The target was the small subunit of exodeoxyribonuclease 7 from a bacterium of the Terrabacteria group, part of an enzyme that degrades single-stranded DNA. The binding site ran along two helices and the loop joining them, a surface mixing leucines and a tryptophan with several acidic side chains.

Target sequence: MVSEPTFEQARDELAEIVAKLEAGGLTLEESLALWNRGEEAAQVCTAWLENAQAVLDAAAEDSDDEDATSQAGDSTQE

The starting design was a 79-residue minibinder with three helices: RRRSRRLRVAVFRIVIRLAAELLIRLAGTFSPSDVRELRRWALRKARATREEYGEDGAELVGDYRRLAARILRILRAKQ

The two are predicted to dock like this:
């Protein structure tokens, strides 16, 4: 079974990374590695938000169909 | 999908704004040669962002270029 990071896990990872950066005492190399981890976590958060947006878009398309039906004879643009 | 790319850029801009302040504080403890490498890194990120996102990433490219400029000011302060 493949375990995918959740939004909450990615958010917690970002919080941990910020805390490590804030604590200081990092070398250049350590700081860049944390930045890369942060980018990966942010991509997970983005993917989750993209999925949520797609659900909302599908609901809006259903409303657009109903609106178009209510306005028979209107332009098919938009 | 264009909306997905814009959302991705927006999330990265938030992350960069938060993390850049911390990187700037850390850079104050680095040697001048490490600060120069950090600046080069920021410019590489700007270029990679332009290549991946094109015009949709223009604001994010600007964020990285401004980060590079802030790092340069730190380098000058160490001399």
């Amino acid at each position: 079974m493949v375990s995918e990071p959740t939004f909450e896990q990615a958010r917690d990872e970002l919080a941990e990374i910020v805390a490590k950066l804030e604590a200081g005492g990092l070398t250049l190399e350590e700081s860049l590695a944390l930045w890369n981890r942060g980018e990966e976590a942010a991509q997970v958060c983005t993917a989750w938000l993209e999925n949520a947006q797609a659900v909302l878009d599908a609901a809006a398309e259903d409303s657009d169909d109903e609106d178009a039906t209510s306005q028979a004879g209107d332009s098919t643009q938009e | 999908r264009r909306r997905s790319r814009r959302l991705r850029v927006a999330v990265f801009r938030i992350v960069i704004r938060l993390a850049a302040e911390l990187l700037i504080r850390l850079a104050g403890t680095f040697s001048p040669s490490d600060v120069r490498e950090l600046r080069r890194w920021a410019l590489r990120k700007a270029r990679a962002t332009r290549e991946e996102y094109g015009e949709d990433g223009a604001e994010l490219v600007g964020d990285y270029r401004r980060l590079a400029a802030r790092i340069l000011r730190i380098l000058r302060a160490k001399q």

The binder's first helix lay along the site, its second met the target's Leu28, Leu32, Trp35 and Glu39, and its third supplied a tyrosine. All structures and binding outcomes here were computed, and none was measured. Each round made one change to the parent sequence, meaning the best design so far, and was judged against it.

Round 1 made the change I16V in the first helix, where the binder's Ile16 rested against the target's Trp35. Predicted affinity decreased, and the variant could not be placed on the target with confidence. Valine is one carbon shorter than isoleucine, so that bit of reach toward the tryptophan ring may have mattered.

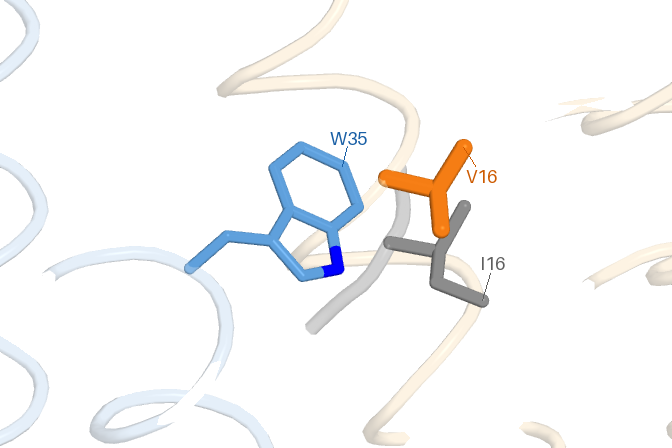
I16V beside the target's Trp35, with the old side chain in gray, the new one in orange and target residues in blue. These views use one predicted model apiece and draw its polar contacts as dashes; a bond that most other predictions lack is treated as absent in the text.

Round 2 tried F12W, enlarging a first-helix ring that touched the target's Ala42 and Gln43. Predicted affinity stayed about the same, and the parent sequence was kept. The tryptophan lay against the target's Trp35, Gly38, Glu39 and Ala42, while the binder's Leu18 picked up the target's Val18. Touching more of the target brought no evident benefit.

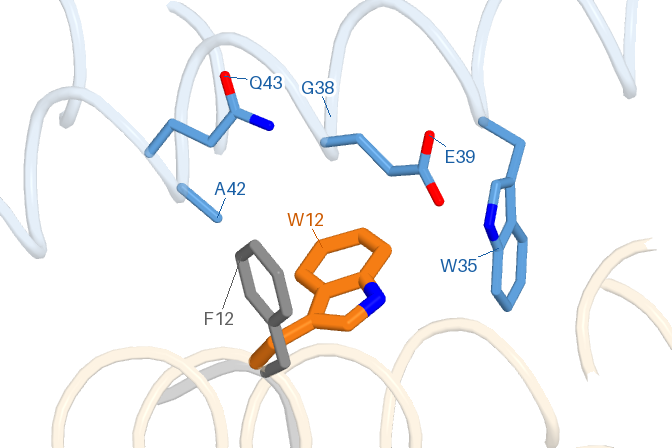
F12W with the target's Trp35, Gly38, Glu39, Ala42 and Gln43.

Near the start of the same helix, the binder's Leu7 leaned on the target's Leu49 and Glu50. Round 3 trimmed it with L7A, which left predicted binding essentially unchanged. Alanine made no lasting contact with the target, suggesting that the leucine's packing contributed little. Leu7 stayed in the parent sequence.

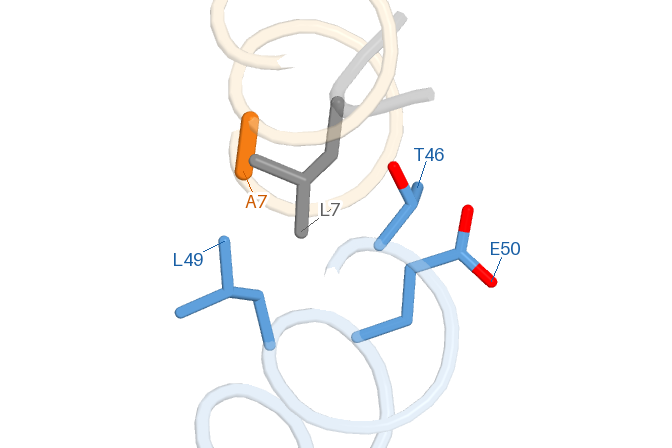
L7A near the target's Thr46, Leu49 and Glu50.

Round 4 introduced A19M farther along the first helix, where the binder's Ala19 touched only the target's Trp35. Predicted affinity increased greatly. Methionine kept that contact and reached the target's Leu21 and Gly38, and the binder's Val15 gained contacts with the target's Leu14 and Ala42. Because glycine has no side chain, it can leave a hollow on a helix face. The long, flexible methionine probably filled space there that alanine had left open, spanning both target helices. A19M was carried forward.

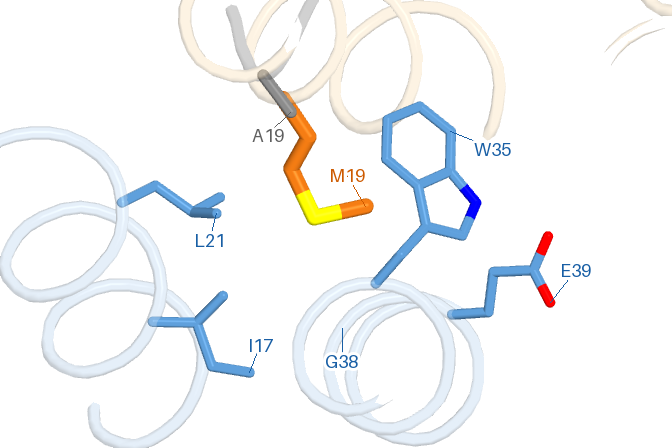
A19M among the target's Ile17, Leu21, Trp35, Gly38 and Glu39.

Next door, the binder's Ala20 also touched the target's Trp35. The round 5 change, A20V, was predicted to diminish binding. Valine still met the tryptophan, and the binder's Arg8 added packing against the target's Glu50, but the hydrogen bond between the binder's Tyr64 and Trp35 disappeared. A branched side chain may have crowded this corner.

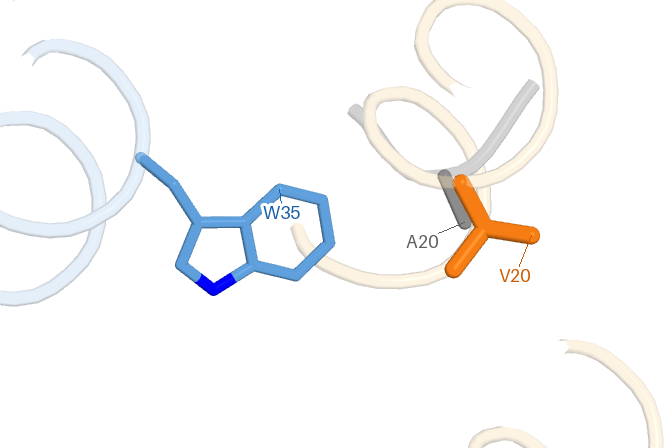
A20V next to the target's Trp35.

Round 6 replaced the same alanine beside the target's Trp35 using A20L. Again, predicted affinity decreased. Leucine reproduced the contact shifts seen with valine, and an added hydrogen bond between the binder's Tyr53 and the target's Gln43 did not compensate. Together, the two variants suggested that position 20 had room for little more than a methyl group.

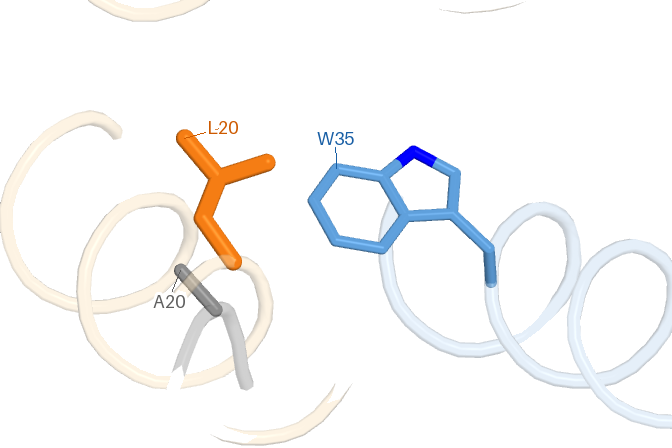
A20L next to the target's Trp35.

In the second helix, the binder's Leu38 sat against the target's Leu28. Round 7 tested L38F, and predicted affinity fell sharply. Phenylalanine touched the target's Leu32 as well as Leu28, but the binder's Tyr64 lost its hydrogen bond to the target's Trp35. The rigid ring was perhaps too bulky for a spot that suited leucine.

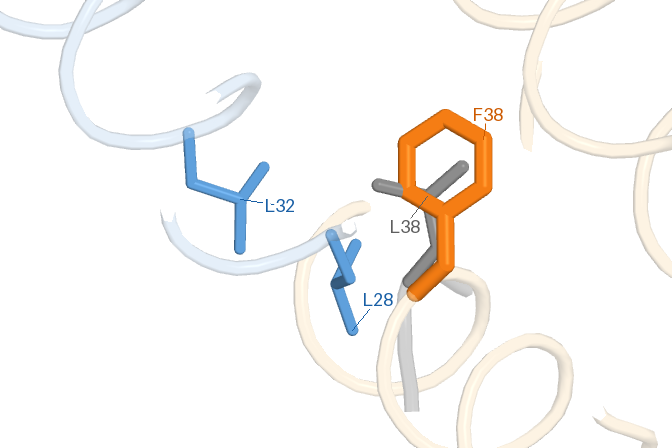
L38F with the target's Leu28 and Leu32.

Round 8 turned to K45R, at a second-helix lysine that formed a salt bridge with the target's Glu39. There was no appreciable shift in predicted affinity. Arginine made the same bridge, so either positive side chain appeared able to do the job. The parent sequence kept its lysine.

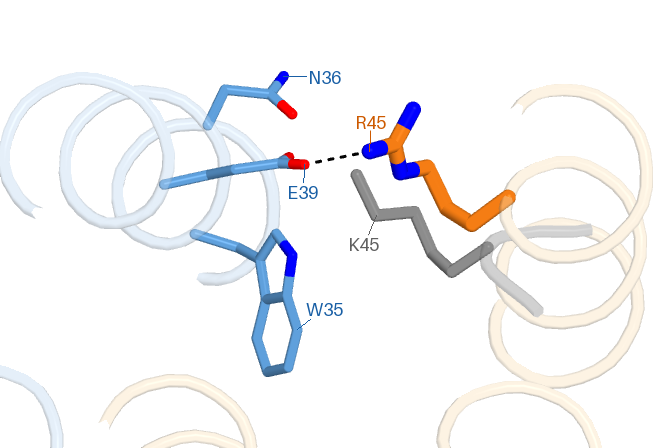
K45R near the target's Trp35, Asn36 and Glu39.

The binder's Phe30, in the loop after its first helix, covered the target's Thr27 and Leu28. Changing it with F30L in round 9 was predicted to diminish binding substantially. Leucine held on to Leu28 but no longer touched Thr27. Although both side chains are nonpolar, the broad ring probably covered this end of the site more fully.

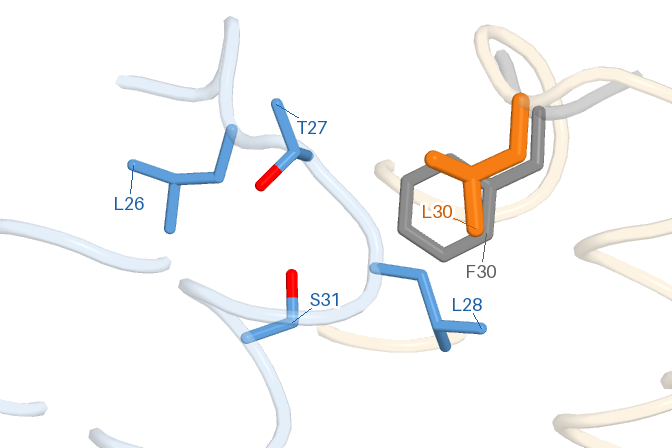
F30L with the target's Leu26, Thr27, Leu28 and Ser31.

Round 10 made V15L in the first helix, where the binder's Val15 contacted the target's Leu14 and Ala42. The result was a decrease in predicted affinity. Leucine gave up both partners and met the target's Gly38 instead. The compact valine seemed better shaped to touch both target helices at once.

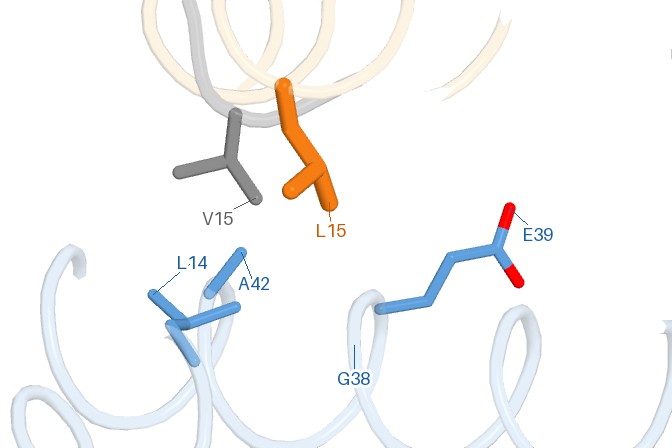
V15L among the target's Leu14, Gly38, Glu39 and Ala42.

Round 11 returned to the binder's Leu38 and its contact with the target's Leu28, this time with L38R. Predicted affinity dropped steeply, and no reliable arrangement of the complex emerged. A likely cause was the cost of putting a charge into a nonpolar contact. With phenylalanine also disfavored, both shape and chemistry appeared to count here.

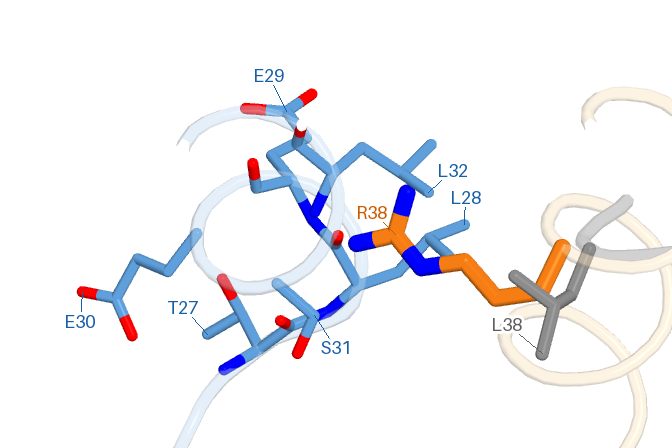
L38R laid onto the parent sequence's pose, beside target residues Thr27 through Leu32.

In round 12, F30Q put a polar amide in place of the binder's loop ring over the target's Thr27 and Leu28. This change was predicted to diminish binding severely, and the binder's position on the target became uncertain. Neither glutamine nor leucine had stood in for phenylalanine, which pointed to a need for its flat, nonpolar surface.

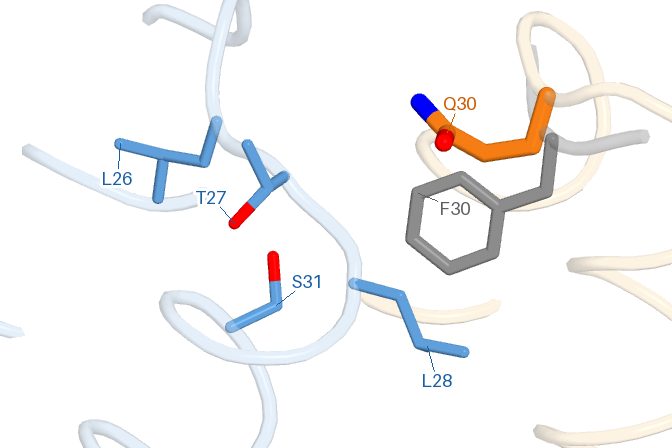
F30Q with the target's Leu26, Thr27, Leu28 and Ser31.

The binder's Trp41, on the second helix, lay against the target's Leu32 and Trp35. With W41M in round 13, predicted affinity held roughly steady, so the change was not kept. Methionine preserved both contacts. Elsewhere, the binder's Arg8 and Ile16 gained packing against the target's Glu50 and Glu39, respectively, and its Lys45 formed a hydrogen bond to the target's Asn36. The bond between the binder's Tyr64 and the target's Trp35 vanished here too, so its loss alone was unlikely to explain the earlier decreases.

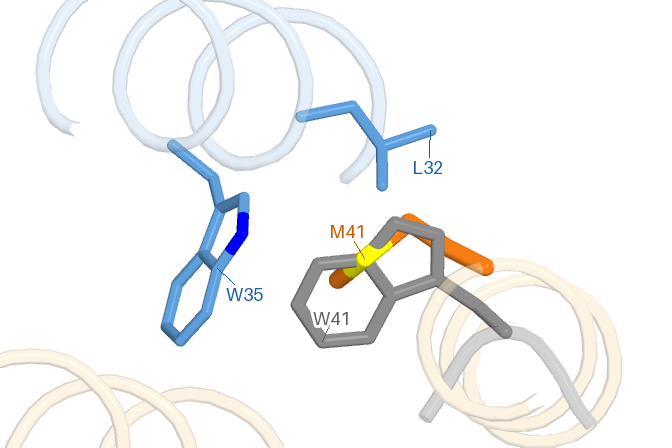
W41M against the target's Leu32 and Trp35.

Round 14 tested R8F in the first helix, where the binder's Arg8 touched the target's Thr46 and formed a salt bridge with its Glu50. Predicted binding was much as before, and arginine stayed. Phenylalanine traded the bridge for packing across the target's Ala42, Gln43 and Thr46. The binder's Leu7 also reached Thr46, while its Phe12 lost Gln43 and its Val15 lost Ala42. Gains and losses may simply have canceled.

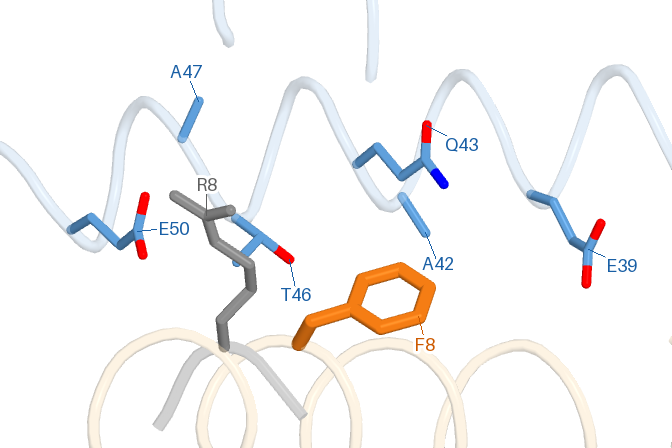
R8F with target residues including Ala42, Gln43, Thr46 and Glu50.

Round 15 applied K45Y to the binder lysine that paired with the target's Glu39. A large decrease in predicted affinity followed, with no trustworthy model of the bound state. Since arginine had been tolerated, the missing positive charge was a plausible cause, though a poor fit of the ring could also have contributed.

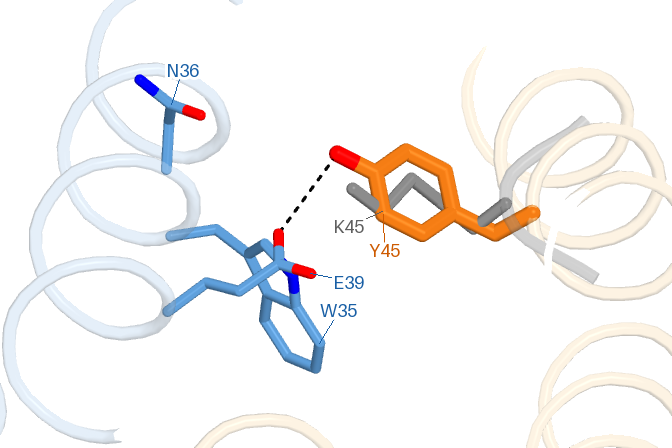
K45Y near the target's Trp35, Asn36 and Glu39.

From the third helix, the binder's Tyr64 pressed against the target's Trp35 and made hydrogen bonds to both that residue and the target's Glu39. Round 16 tried Y64R. Predicted affinity decreased greatly, and the complex could not be modelled with confidence. Arginine might in principle pair with glutamate, but it probably could not reproduce tyrosine's combination of ring packing and a well-placed hydroxyl.

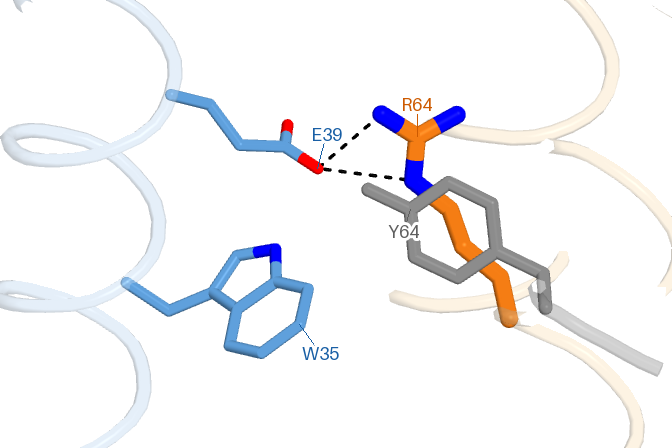
Y64R with the target's Trp35 and Glu39.

Round 17 made R1S at the binder's N-terminus, where Arg1 had no stable contact with the target. The change was predicted to boost binding and joined the parent sequence. Serine had no stable contact either, although the binder's Ser4 gained a hydrogen bond to the target's Glu50. Serine often helps cap the start of a helix, so an indirect effect was possible, but the contacts did not settle the reason.

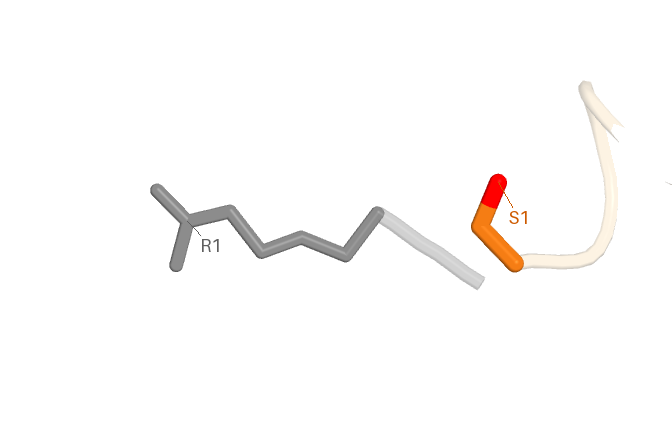
R1S with the old binder laid onto the new pose and no target residue close enough to draw.

Round 18 revisited the binder's Arg8, with its packing against the target's Thr46 and its salt bridge to Glu50, through R8Q. Predicted affinity increased, and the change was carried forward. Glutamine gave up the bridge, settled against the target's Gln43 and Thr46, and made a hydrogen bond to the threonine. Exposed salt bridges often contribute little because water competes for both charges. A shorter side chain combining packing with a hydrogen bond may have suited this polar patch better.

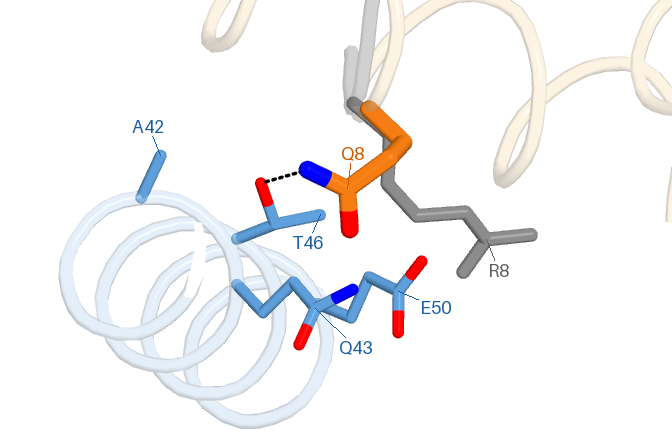
R8Q with the target's Ala42, Gln43, Thr46 and Glu50.

In round 19, Q8I replaced that glutamine, which touched the target's Gln43 and hydrogen-bonded to its Thr46. Isoleucine was predicted to diminish binding, so glutamine remained. The new side chain contacted the target's Thr46 and Glu50 but could not form the hydrogen bond, a likely part of the cost. The binder's Arg3 also lost a salt bridge to the target's Asp57, and its Phe12 lost contact with the target's Glu39.

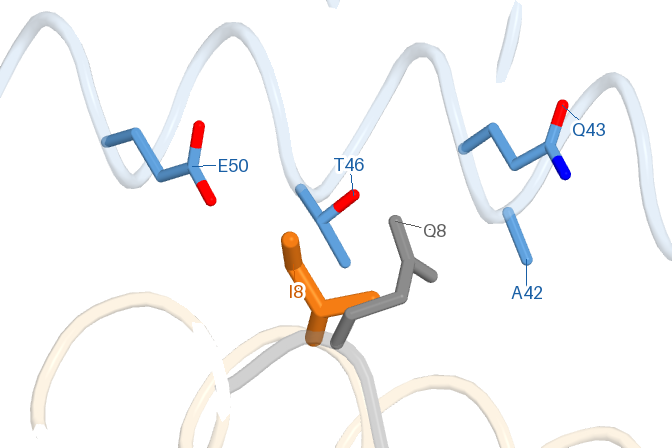
Q8I with the target's Ala42, Gln43, Thr46 and Glu50.

The best design overall was R1S/R8Q/A19M, with a confidently modelled interface and far higher predicted affinity than the start.

Final sequence: SRRSRRLQVAVFRIVIRLMAELLIRLAGTFSPSDVRELRRWALRKARATREEYGEDGAELVGDYRRLAARILRILRAKQ

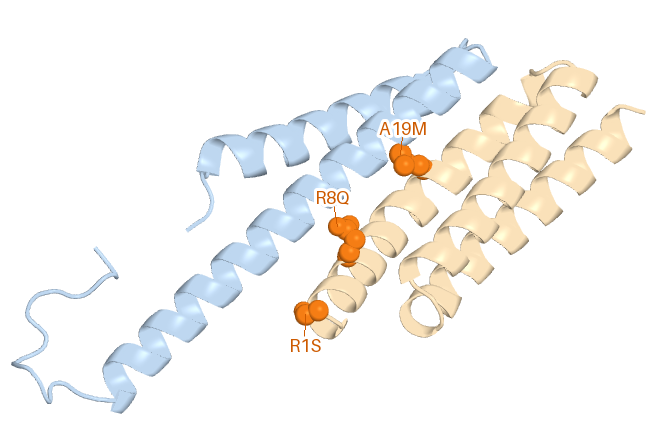
The whole final complex, with the target in pale blue, the binder in pale orange and the R1S/R8Q/A19M side chains as orange spheres.

For this target, the predictions favored a closely fitted nonpolar surface around its Trp35. On the binder, that meant a long, flexible methionine at position 19 reaching both target helices, with isoleucine at 16, a compact valine at 15 and a small alanine at 20. They also favored tyrosine at binder position 64, meeting the target's Trp35 and Glu39, and a positive side chain at 45, either lysine or arginine, opposite that glutamate. Around the target's Leu28, the preferred binder residues were an aromatic Phe30 and an aliphatic Leu38.

At the other end of the site, the predictions favored glutamine at binder position 8, hydrogen-bonded to the target's Thr46, and serine at the binder's N-terminus. Binder positions 7, 12 and 41 each tolerated the one alternative tried. The changes to avoid, as computed, were extra bulk at binder positions 15, 20 and 38, a shorter side chain at 16, a positive charge at 38, loss of the ring at 30 or 64, and an uncharged ring in place of the charge at 45.